# Designing an antibody Fv against Umezawaea immunity protein 8

The target is immunity protein 8 of a polymorphic toxin system from Umezawaea: MEASLFALVSVDDELAVFAYGMEIADGDKTDVVIYRRDPESRKTMFGLHESVARAVRFCSRHAQVKVLWLEDELDQRAEPA

The starting Fv, numbered sequentially along its heavy (H:) and light (L:) chains: VH: QVQLVQSGAEVKKPGSSVKVSCKASGGNLGKALISWVRQAPGQGLEWMGWIVPLEGSTNYAQKFQGRVIITADESSNTAYMELNSLKSEDTAVYYCAKLTTIQDRSNPHYIFTVIAIWGQGTMVTVSS VL: DIVLTQTPLSLPVSLGDQASISCRSSQSLLYSDGNNALHWYLQKPGQSPKLLIYKASTRASGVPDRFSGSGSGTDFTLKISRVEAEDLGVYFCSQSFKSFRLTFGAGTKLELK

A model of the two together, with the target as the first chain:
């Protein structure tokens, strides 16, 4: 079982984050969880999808988005700002 | 820890094409954001374009639009950069590089990117 | 689009000197949260570039504390408090402001007098 974090960023809005997600791969099965808080209505949107592609397709009804896979931060603990 | 290993040096004639490979080890290339950057001898760094291998989506710098093709092969964990219609001014070291996406916990509205991992470079010499 | 101008282009030093390198952006690299999308790289002779500083002032892992970055908006500075032989090479600034389209400064060559 492997979990990967990602963001959906708005292509038309200078890569502003539209939603966050997690892909969970367990053998041949994949589950995708999406979280978004709408900035205008402030409603939380939470979704379960069979794949990242399906999640993107669903979100594309609202905005053109691109998947950015998130990694652990660079080791910032070694350098106080 | 991801490492990027590039194909060996090439000597090409003007008008030909070159295809440089970039193989990832110690990590999965598919979800990475891979950029290609070149450096002519004694000169600075010039961004050429990027790919997200899993999605196949690409974006090219205007200077190279129409001459560069960036691709990836998920099964071999390898990205490729092909540059067509070579000229002597294309003589350079070509780097593949992995962008790291960084989430700032205090500002979840923006994603920061930075190149943290570079391939060793591939010298391409264009001469007659 | 975003142009980065580095000065000086060549910086001759003696070991132990302080060094200061400037990078000026044609437009602000500042986000509303106070972060700047300006980064510094060192390329030693015969090597690939290596990340030194990201987000203007955060040192990358393994980078000595004699390196410091400062500045905001359009004006940025990299300082080396005491230059060592391993610090010689070409320093580049780079930006990633709201885009995956990167641009780089022309570089500053730190070299012995």
């Amino acid at each position: 079982m492997e979990a990967s974090l990602f963001a959906l960023v708005s292509v038309d809005d200078e890569l502003a984050v539209f939603a966050y997600g997690m892909e969970i791969a367990d053998g041949d099965k994949t589950d995708v969880v999406i979280y978004r808080r709408d900035p205008e209505s402030r409603k939380t949107m939470f979704g379960l999808h069979e794949s990242v592609a399906r999640a993107v397709r669903f979100c594309s009804r609202h905005a053109q988005v691109k998947v950015l896979w998130l990694e652990d931060e660079l080791d910032q603990r070694a350098e106080p700002a | 820890q991801v490492q990027l290993v590039q194909s060996g040096a090439e000597v090409k004639k003007p008008g030909s094409s070159v295809k440089v490979s970039c193989k990832a080890s110690g990590g999965n290339l598919g979800k990475a954001l891979i950029s290609w950057v070149r450096q002519a001898p004694g000169q600075g760094l010039e961004w050429m374009g990027w790919i997200v291998p899993l999605e196949g989506s690409t974006n090219y710098a205007q200077k190279f639009q129409g001459r560069v093709i960036i691709t990836a092969d998920e099964s071999s964990n390898t990205a490729y950069m092909e540059l067509n219609s070579l000229k002597s001014e294309d003589t350079a070291v070509y780097y593949c590089a992995k962008l790291t996406t960084i989430q700032d916990r205090s500002n979840p509205h923006y994603i920061f990117t930075v190149i943290a991992i570079w391939g060793q470079g591939t010298m391409v010499t264009v001469s007659s | 689009d975003i142009v980065l101008t580095q000065t000086p282009l060549s910086l001759p030093v003696s070991l132990g000197d302080q060094a200061s390198i400037s990078c000026r952006s044609s437009q602000s690299l500042l986000y509303s949260d106070g972060n700047n999308a300006l980064h510094w790289y060192l390329q030693k002779p015969g090597q690939s570039p290596k990340l030194l500083i990201y987000k203007a002032s955060t040192r990358a892992s393994g980078v000595p504390d004699r390196f410091s970055g400062s500045g905001s908006g359009t004006d940025f500075t990299l300082k080396i408090s005491r230059v060592e032989a391993e610090d010689l090479g070409v320093y580049f600034c780079s930006q990633s402001f709201k885009s995956f389209r990167l641009t780089f400064g022309a570089g500053t060559k730190l070299e012995l007098k």

Every structure and every effect on binding described here is computed, not measured.

## Design 1

True or false: changing H:lysine 31 to aspartate and H:tyrosine 110 to glutamate weakens predicted binding? True, and greatly, so the starting Fv remains our reference.

H:Lys31 forms a salt bridge with target Glu23, hydrogen-bonds to Ser4 and rests against Trp69. Aspartate would plausibly repel Glu23, though the variant cannot be placed reliably and either change may contribute.

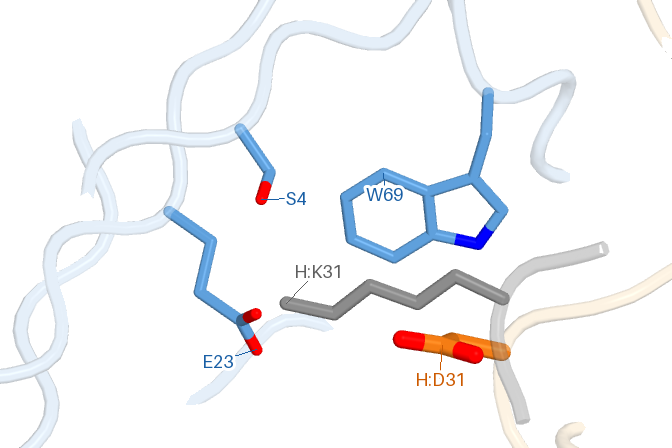
H:lysine 31 to aspartate beside target Ser4, Glu23 and Trp69, with the old side chain gray, the new one orange and target residues blue. The close-ups each come from a single predicted structure, whose polar contacts are dashed; the description keeps to bonds found in a majority of the models.

## Design 2

In which direction do H:leucine 54 to isoleucine, H:glutamate 55 to tyrosine, H:threonine 100 to glutamate and H:threonine 101 to asparagine push predicted binding? Downward.

In the reference, H:Leu54, H:Glu55 and H:Thr100 meet target Trp69, Val67 and Leu74, respectively. No dependable pose emerges, but H:Glu100 may be unwelcome beside the target's acidic loop.

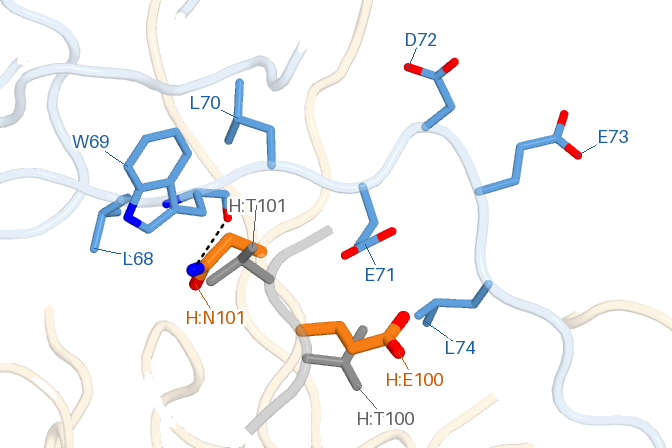
H:threonine 100 to glutamate and H:threonine 101 to asparagine, along target Leu68 through Leu74.

## Design 3

With H:isoleucine 111 to valine and L:serine 61 to tyrosine, does the design retain, exceed or fall short of the reference's predicted binding? It retains it.

The shorter valine only grazes target Ala7, Val17 and Leu68, where isoleucine fits snugly, while L:Tyr61 reaches target Arg77. Loss and gain may cancel.

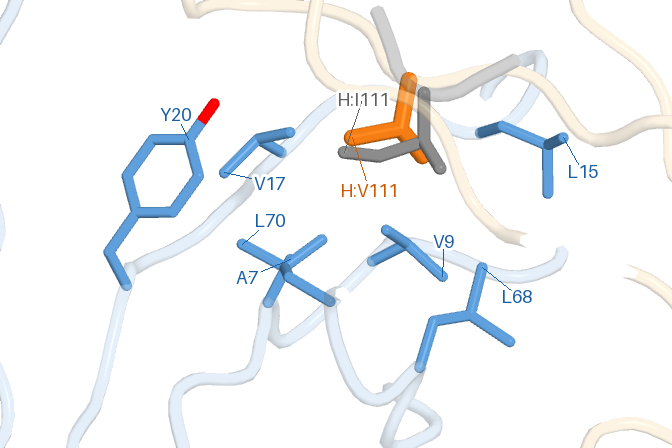
H:isoleucine 111 to valine among target Ala7, Val17 and Leu68.

## Design 4

Do H:glutamate 55 to aspartate, L:serine 99 to glycine and L:phenylalanine 100 to leucine leave less predicted affinity? No, about the same.

H:Asp55 gives up a hydrogen bond to the target's Val67 backbone, and L:Leu100 keeps target Leu15 but releases Leu68. Neither lost contact appears essential.

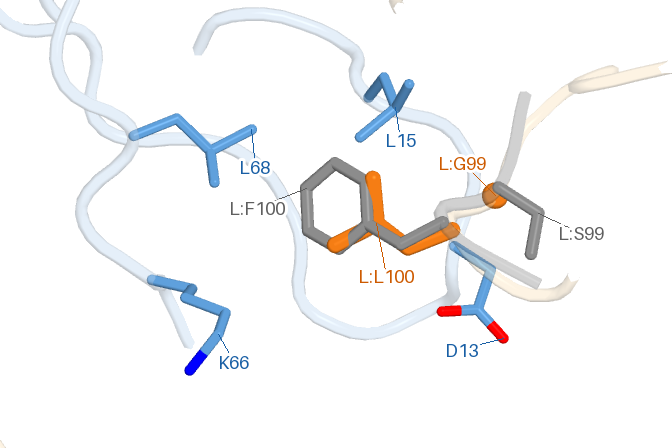
L:phenylalanine 100 to leucine and L:serine 99 to glycine, near target Leu15 and Leu68.

## Design 5

True or false: H:lysine 98 to serine with L:lysine 98 to histidine loosens modelled binding? True.

H:Lys98 pairs with target Glu71, and L:Lys98 with target Glu14. Removing both positive charges probably costs those salt bridges, although the new pose is uncertain and we cannot separate the two effects.

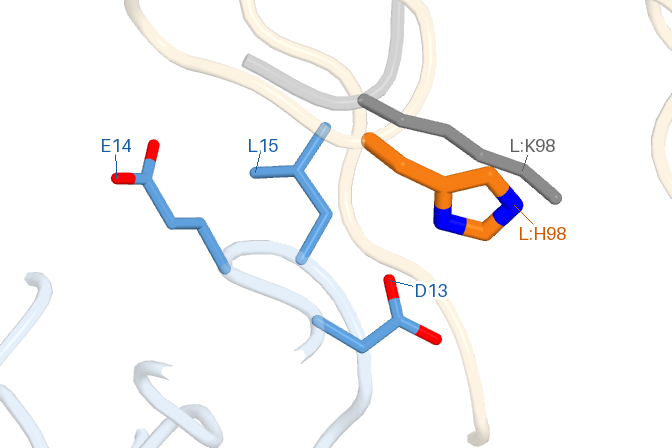
L:lysine 98 to histidine beside target Asp13, Glu14 and Leu15.

## Design 6

Which way do H:glycine 30 to lysine, H:glutamate 55 to aspartate and H:threonine 101 to valine move predicted binding? Upward, and this becomes the reference.

H:Val101 replaces a hydroxyl with a methyl and settles against target Leu68 and Leu70, a sensible hydrophobic match. H:Asp55 now forms a salt bridge with target Lys66, which it lacks in design 4, and H:Lys30 brushes target Trp69. Any of the three may help.

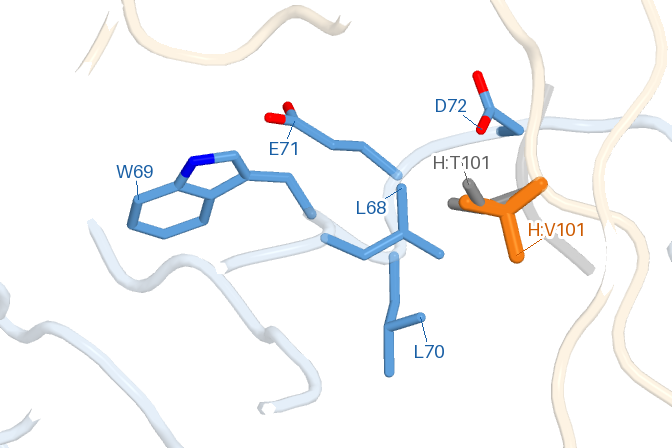
H:threonine 101 to valine beside target Leu68, Leu70 and Glu71.

## Design 7

Does a design with H:isoleucine 102 to leucine and L:phenylalanine 100 to leucine match, exceed or trail the reference's computed binding? It exceeds it, and both changes carry forward.

H:Leu102 makes only glancing contact and L:Leu100 loses target Leu68, which hardly explains a gain. The pose shifts, however, and a new backbone hydrogen bond between H:Val101 and target Glu71 may contribute.

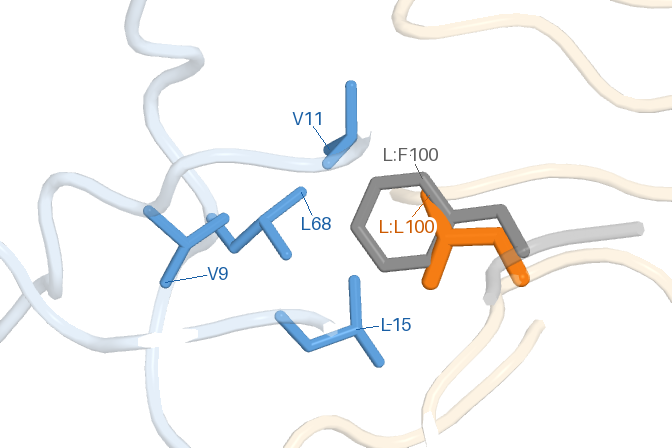
L:phenylalanine 100 to leucine near target Val11, Leu15 and Leu68.

## Design 8

Is less affinity predicted after H:leucine 54 to tyrosine, H:serine 57 to asparagine, H:tyrosine 110 to isoleucine and L:serine 99 to tryptophan? Yes, less.

H:Tyr54 gains a hydrogen bond to target Glu23, and L:Trp99 leans on target Leu15. But target Lys66 loses its hydrogen bond from H:Ser57 and its salt bridge with H:Asp55, and L:Lys98 loses its bridge to target Glu14. These losses may outweigh the new contacts.

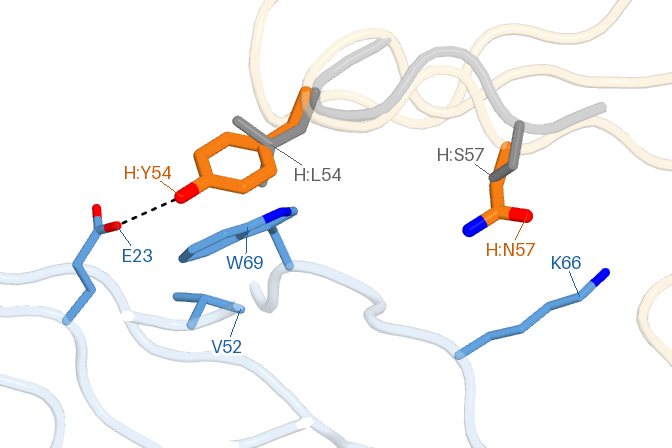
H:leucine 54 to tyrosine and H:serine 57 to asparagine near target Glu23, Lys66 and Trp69, with the old binder overlaid on the new pose.

## Design 9

True or false: H:leucine 102 to tyrosine with H:phenylalanine 112 to serine weakens expected binding? False; it is predicted to tighten, giving a new reference.

The tyrosine ring lies against target Glu73, which also gains a hydrogen bond from L:Tyr54 and a salt bridge from L:Lys55. Surrounding that acid plausibly helps. H:Ser112 has no stable target contact but could act indirectly.

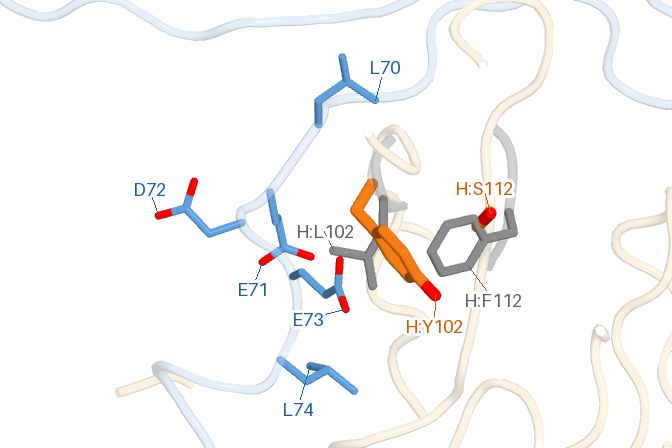
H:leucine 102 to tyrosine and H:phenylalanine 112 to serine, with target Leu70 through Leu74.

## Design 10

Where do H:leucine 54 to phenylalanine, H:tyrosine 102 to leucine and H:glutamine 103 to alanine push predicted binding? Nowhere much; the reference stays.

H:Phe54 spreads across target Val52, Val67 and Trp69, whereas leucine covers only Val67. That gain may be offset as H:Leu102 lets go of target Glu73 and H:Ala103 of target Tyr20.

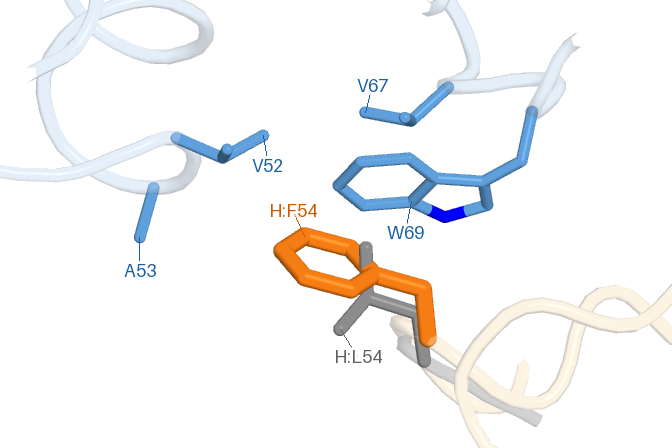
H:leucine 54 to phenylalanine beside target Val52, Val67 and Trp69.

## Design 11

With H:valine 52 to phenylalanine and L:tyrosine 54 to valine, does modelled binding equal, exceed or fall short of the reference's? It falls short.

H:Phe52 reaches target Lys66 and Leu68, but L:Val54 forfeits the tyrosine's hold on target Glu73, Leu74 and Asp75. The pose also shifts, moving the H:Lys98 salt bridge from target Glu71 to Asp72. Either change could be responsible.

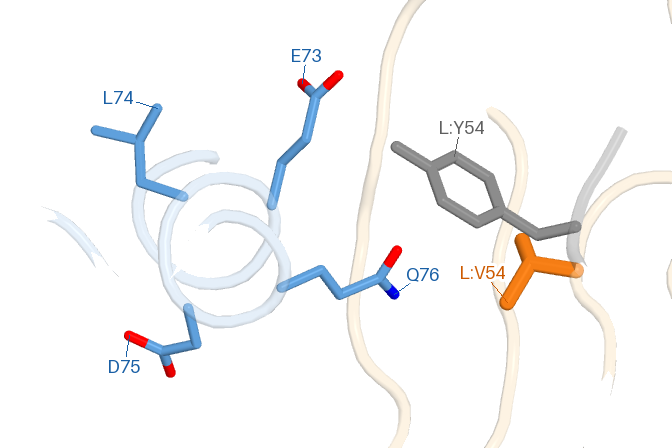
L:tyrosine 54 to valine beside target Glu73, Leu74 and Asp75.

## Design 12

Does the design hold less predicted affinity after H:isoleucine 111 to valine, L:lysine 98 to isoleucine and L:leucine 100 to histidine? Yes, it holds less.

H:Val111 gains a backbone hydrogen bond with target Leu15. The light-chain changes look likelier causes, since they remove the charge paired with target Glu14 and a hydrophobic partner of Leu15.

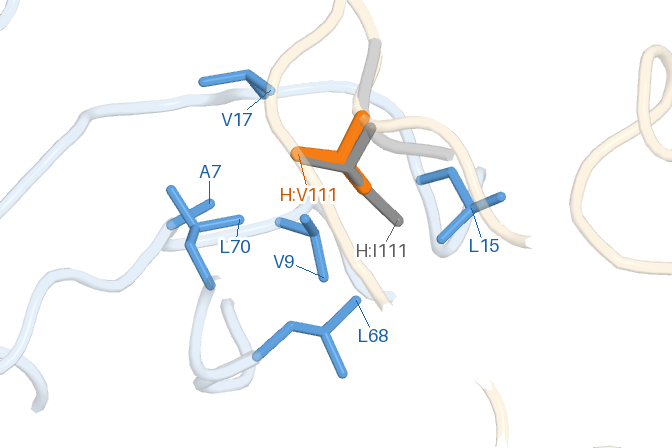
H:isoleucine 111 to valine among target Val9, Leu15 and Leu68.

## Design 13

True or false: H:lysine 31 to asparagine with L:lysine 55 to arginine weakens computed binding? True, by a wide margin.

L:Arg55 preserves the salt bridge to target Glu73. Neutral H:Asn31 hydrogen-bonds to target Trp69 but loses Ser4 and Glu23, suggesting that lysine's reach and charge matter here.

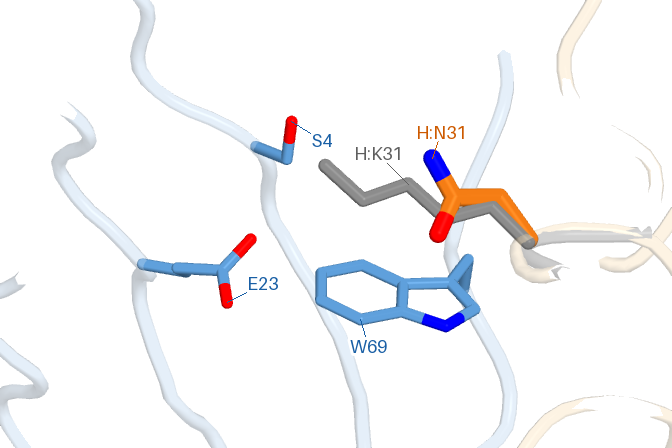
H:lysine 31 to asparagine beside target Ser4, Glu23 and Trp69.

## Design 14

In which direction do H:valine 52 to isoleucine, H:leucine 54 to phenylalanine, H:isoleucine 111 to valine and L:serine 99 to glycine send predicted binding? Upward, and all four enter the reference.

H:Ile52 extends to target Lys66 and Leu68, H:Phe54 covers target Val52, Val67 and Trp69, and H:Val111 bonds backbone to backbone with target Leu15. Fuller hydrophobic packing probably helps, though no change is isolated.

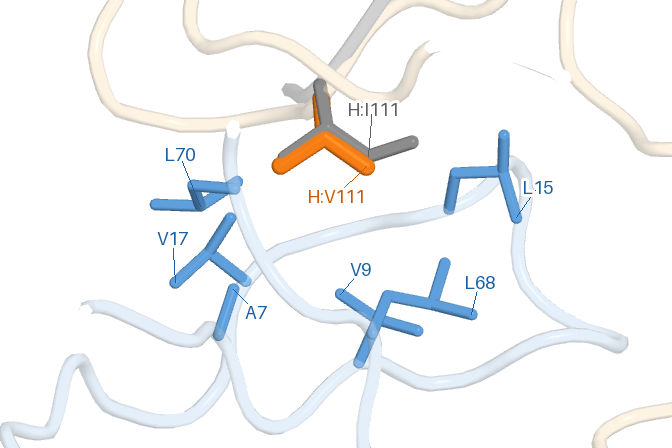
H:isoleucine 111 to valine near target Val9, Leu15 and Val17.

## Design 15

Given H:proline 108 to alanine, H:alanine 116 to aspartate and L:tyrosine 54 to glutamine, does the design retain, exceed or trail the reference's predicted binding? It retains it, and the reference stands.

H:Ala108 keeps the hydrogen bond to target Tyr20, which uses the binder's backbone, and H:Asp116 meets target Leu74. L:Tyr54 only skims the target in this reference, perhaps explaining why it is replaceable.

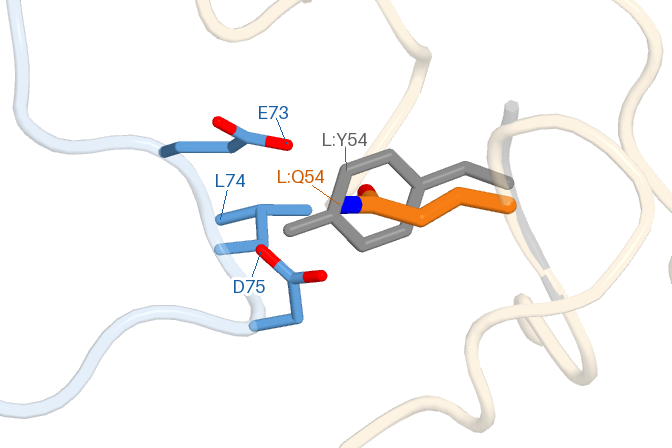
L:tyrosine 54 to glutamine beside target Glu73, Leu74 and Asp75.

## Design 16

Is less affinity expected with H:glutamine 103 to asparagine, H:arginine 105 to glycine and H:alanine 116 to leucine? No, about the same, and none is kept.

H:Asn103 trades packing against target Tyr20 for a hydrogen bond to it. The other two positions make no lasting target contact before or after.

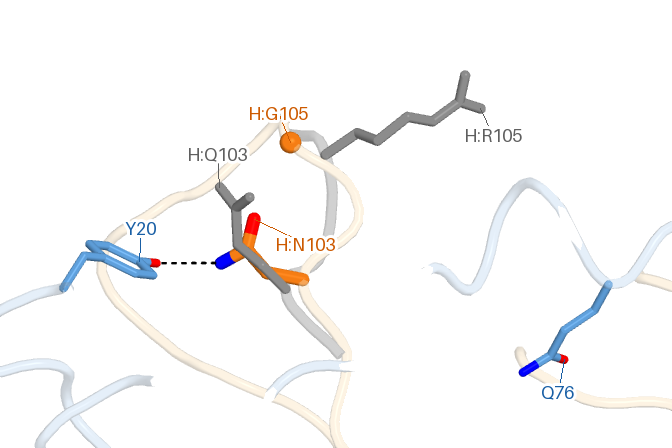
H:glutamine 103 to asparagine and H:arginine 105 to glycine, with target Tyr20 and Gln76.

## Design 17

True or false: H:valine 101 to methionine, H:tyrosine 110 to lysine and H:valine 111 to phenylalanine lower predicted affinity? True.

H:Lys110 pairs with target Glu14, and H:Phe111 spreads over more of the hydrophobic patch around target Val9. Yet H:Met101 loses the backbone bond to target Glu71, and H:Tyr102 slips off target Glu73. Holding that loop may matter more than adding contacts.

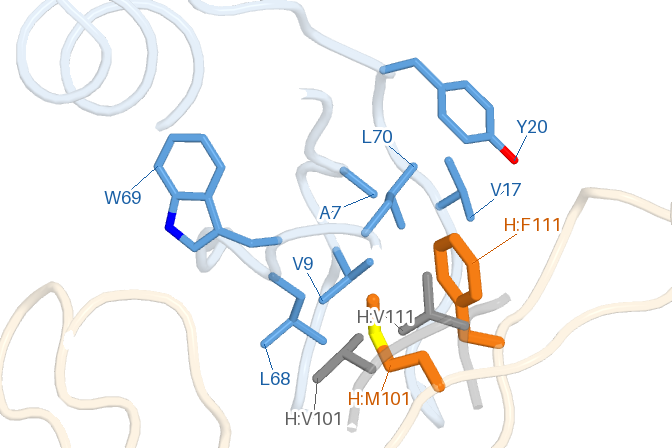
H:valine 111 to phenylalanine and H:valine 101 to methionine, among target Val9, Tyr20, Leu68 and Leu70.

## Design 18

Which way do H:lysine 31 to valine and H:valine 111 to tryptophan push modelled binding? Sharply downward.

Valine cannot replace the salt bridge to target Glu23, and tryptophan may crowd target Val9 and Leu15. Without a trustworthy pose, both explanations remain guesses.

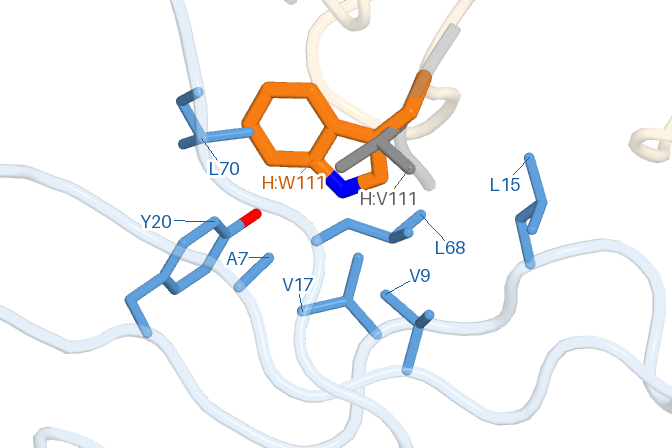
H:valine 111 to tryptophan among target Val9, Leu15 and Tyr20.

## What the target wants

Design 14 is the best overall, with predicted binding far better than the start's: VH: QVQLVQSGAEVKKPGSSVKVSCKASGGNLKKALISWVRQAPGQGLEWMGWIIPFDGSTNYAQKFQGRVIITADESSNTAYMELNSLKSEDTAVYYCAKLTVYQDRSNPHYVSTVIAIWGQGTMVTVSS VL: DIVLTQTPLSLPVSLGDQASISCRSSQSLLYSDGNNALHWYLQKPGQSPKLLIYKASTRASGVPDRFSGSGSGTDFTLKISRVEAEDLGVYFCSQSFKGLRLTFGAGTKLELK

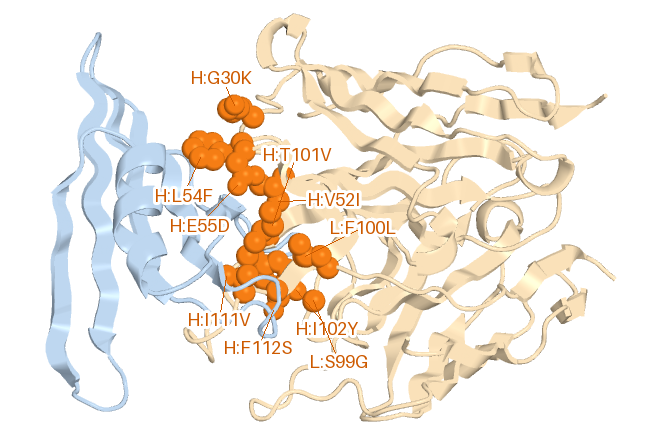
The final complex, with the target pale blue, the binder pale orange and side chains that differ from the start as orange spheres.

The predictions favor lysines facing the target's glutamates: H:Lys31 at Glu23, H:Lys98 at Glu71, L:Lys55 at Glu73 and L:Lys98 at Glu14. H:Asp55 supplies the reverse pairing with target Lys66.

They also favor fitted hydrophobic side chains: H:Ile52 and H:Val101 on target Leu68, H:Phe54 across target Val52, Val67 and Trp69, and H:Val111 and L:Leu100 on target Leu15. H:Tyr102 lays a ring against target Glu73, while the backbones of H:Val101, H:Pro108, H:His109 and H:Val111 hydrogen-bond the third heavy-chain loop to the target.

Above all, they discourage replacing H:Lys31, a change shared by every large predicted loss, though never made alone. More tentatively, they argue against removing H:Lys98 or L:Lys98, replacing H:Tyr110, putting bulky rings in place of H:Val111, or gaining packing at the expense of salt bridges and backbone hydrogen bonds.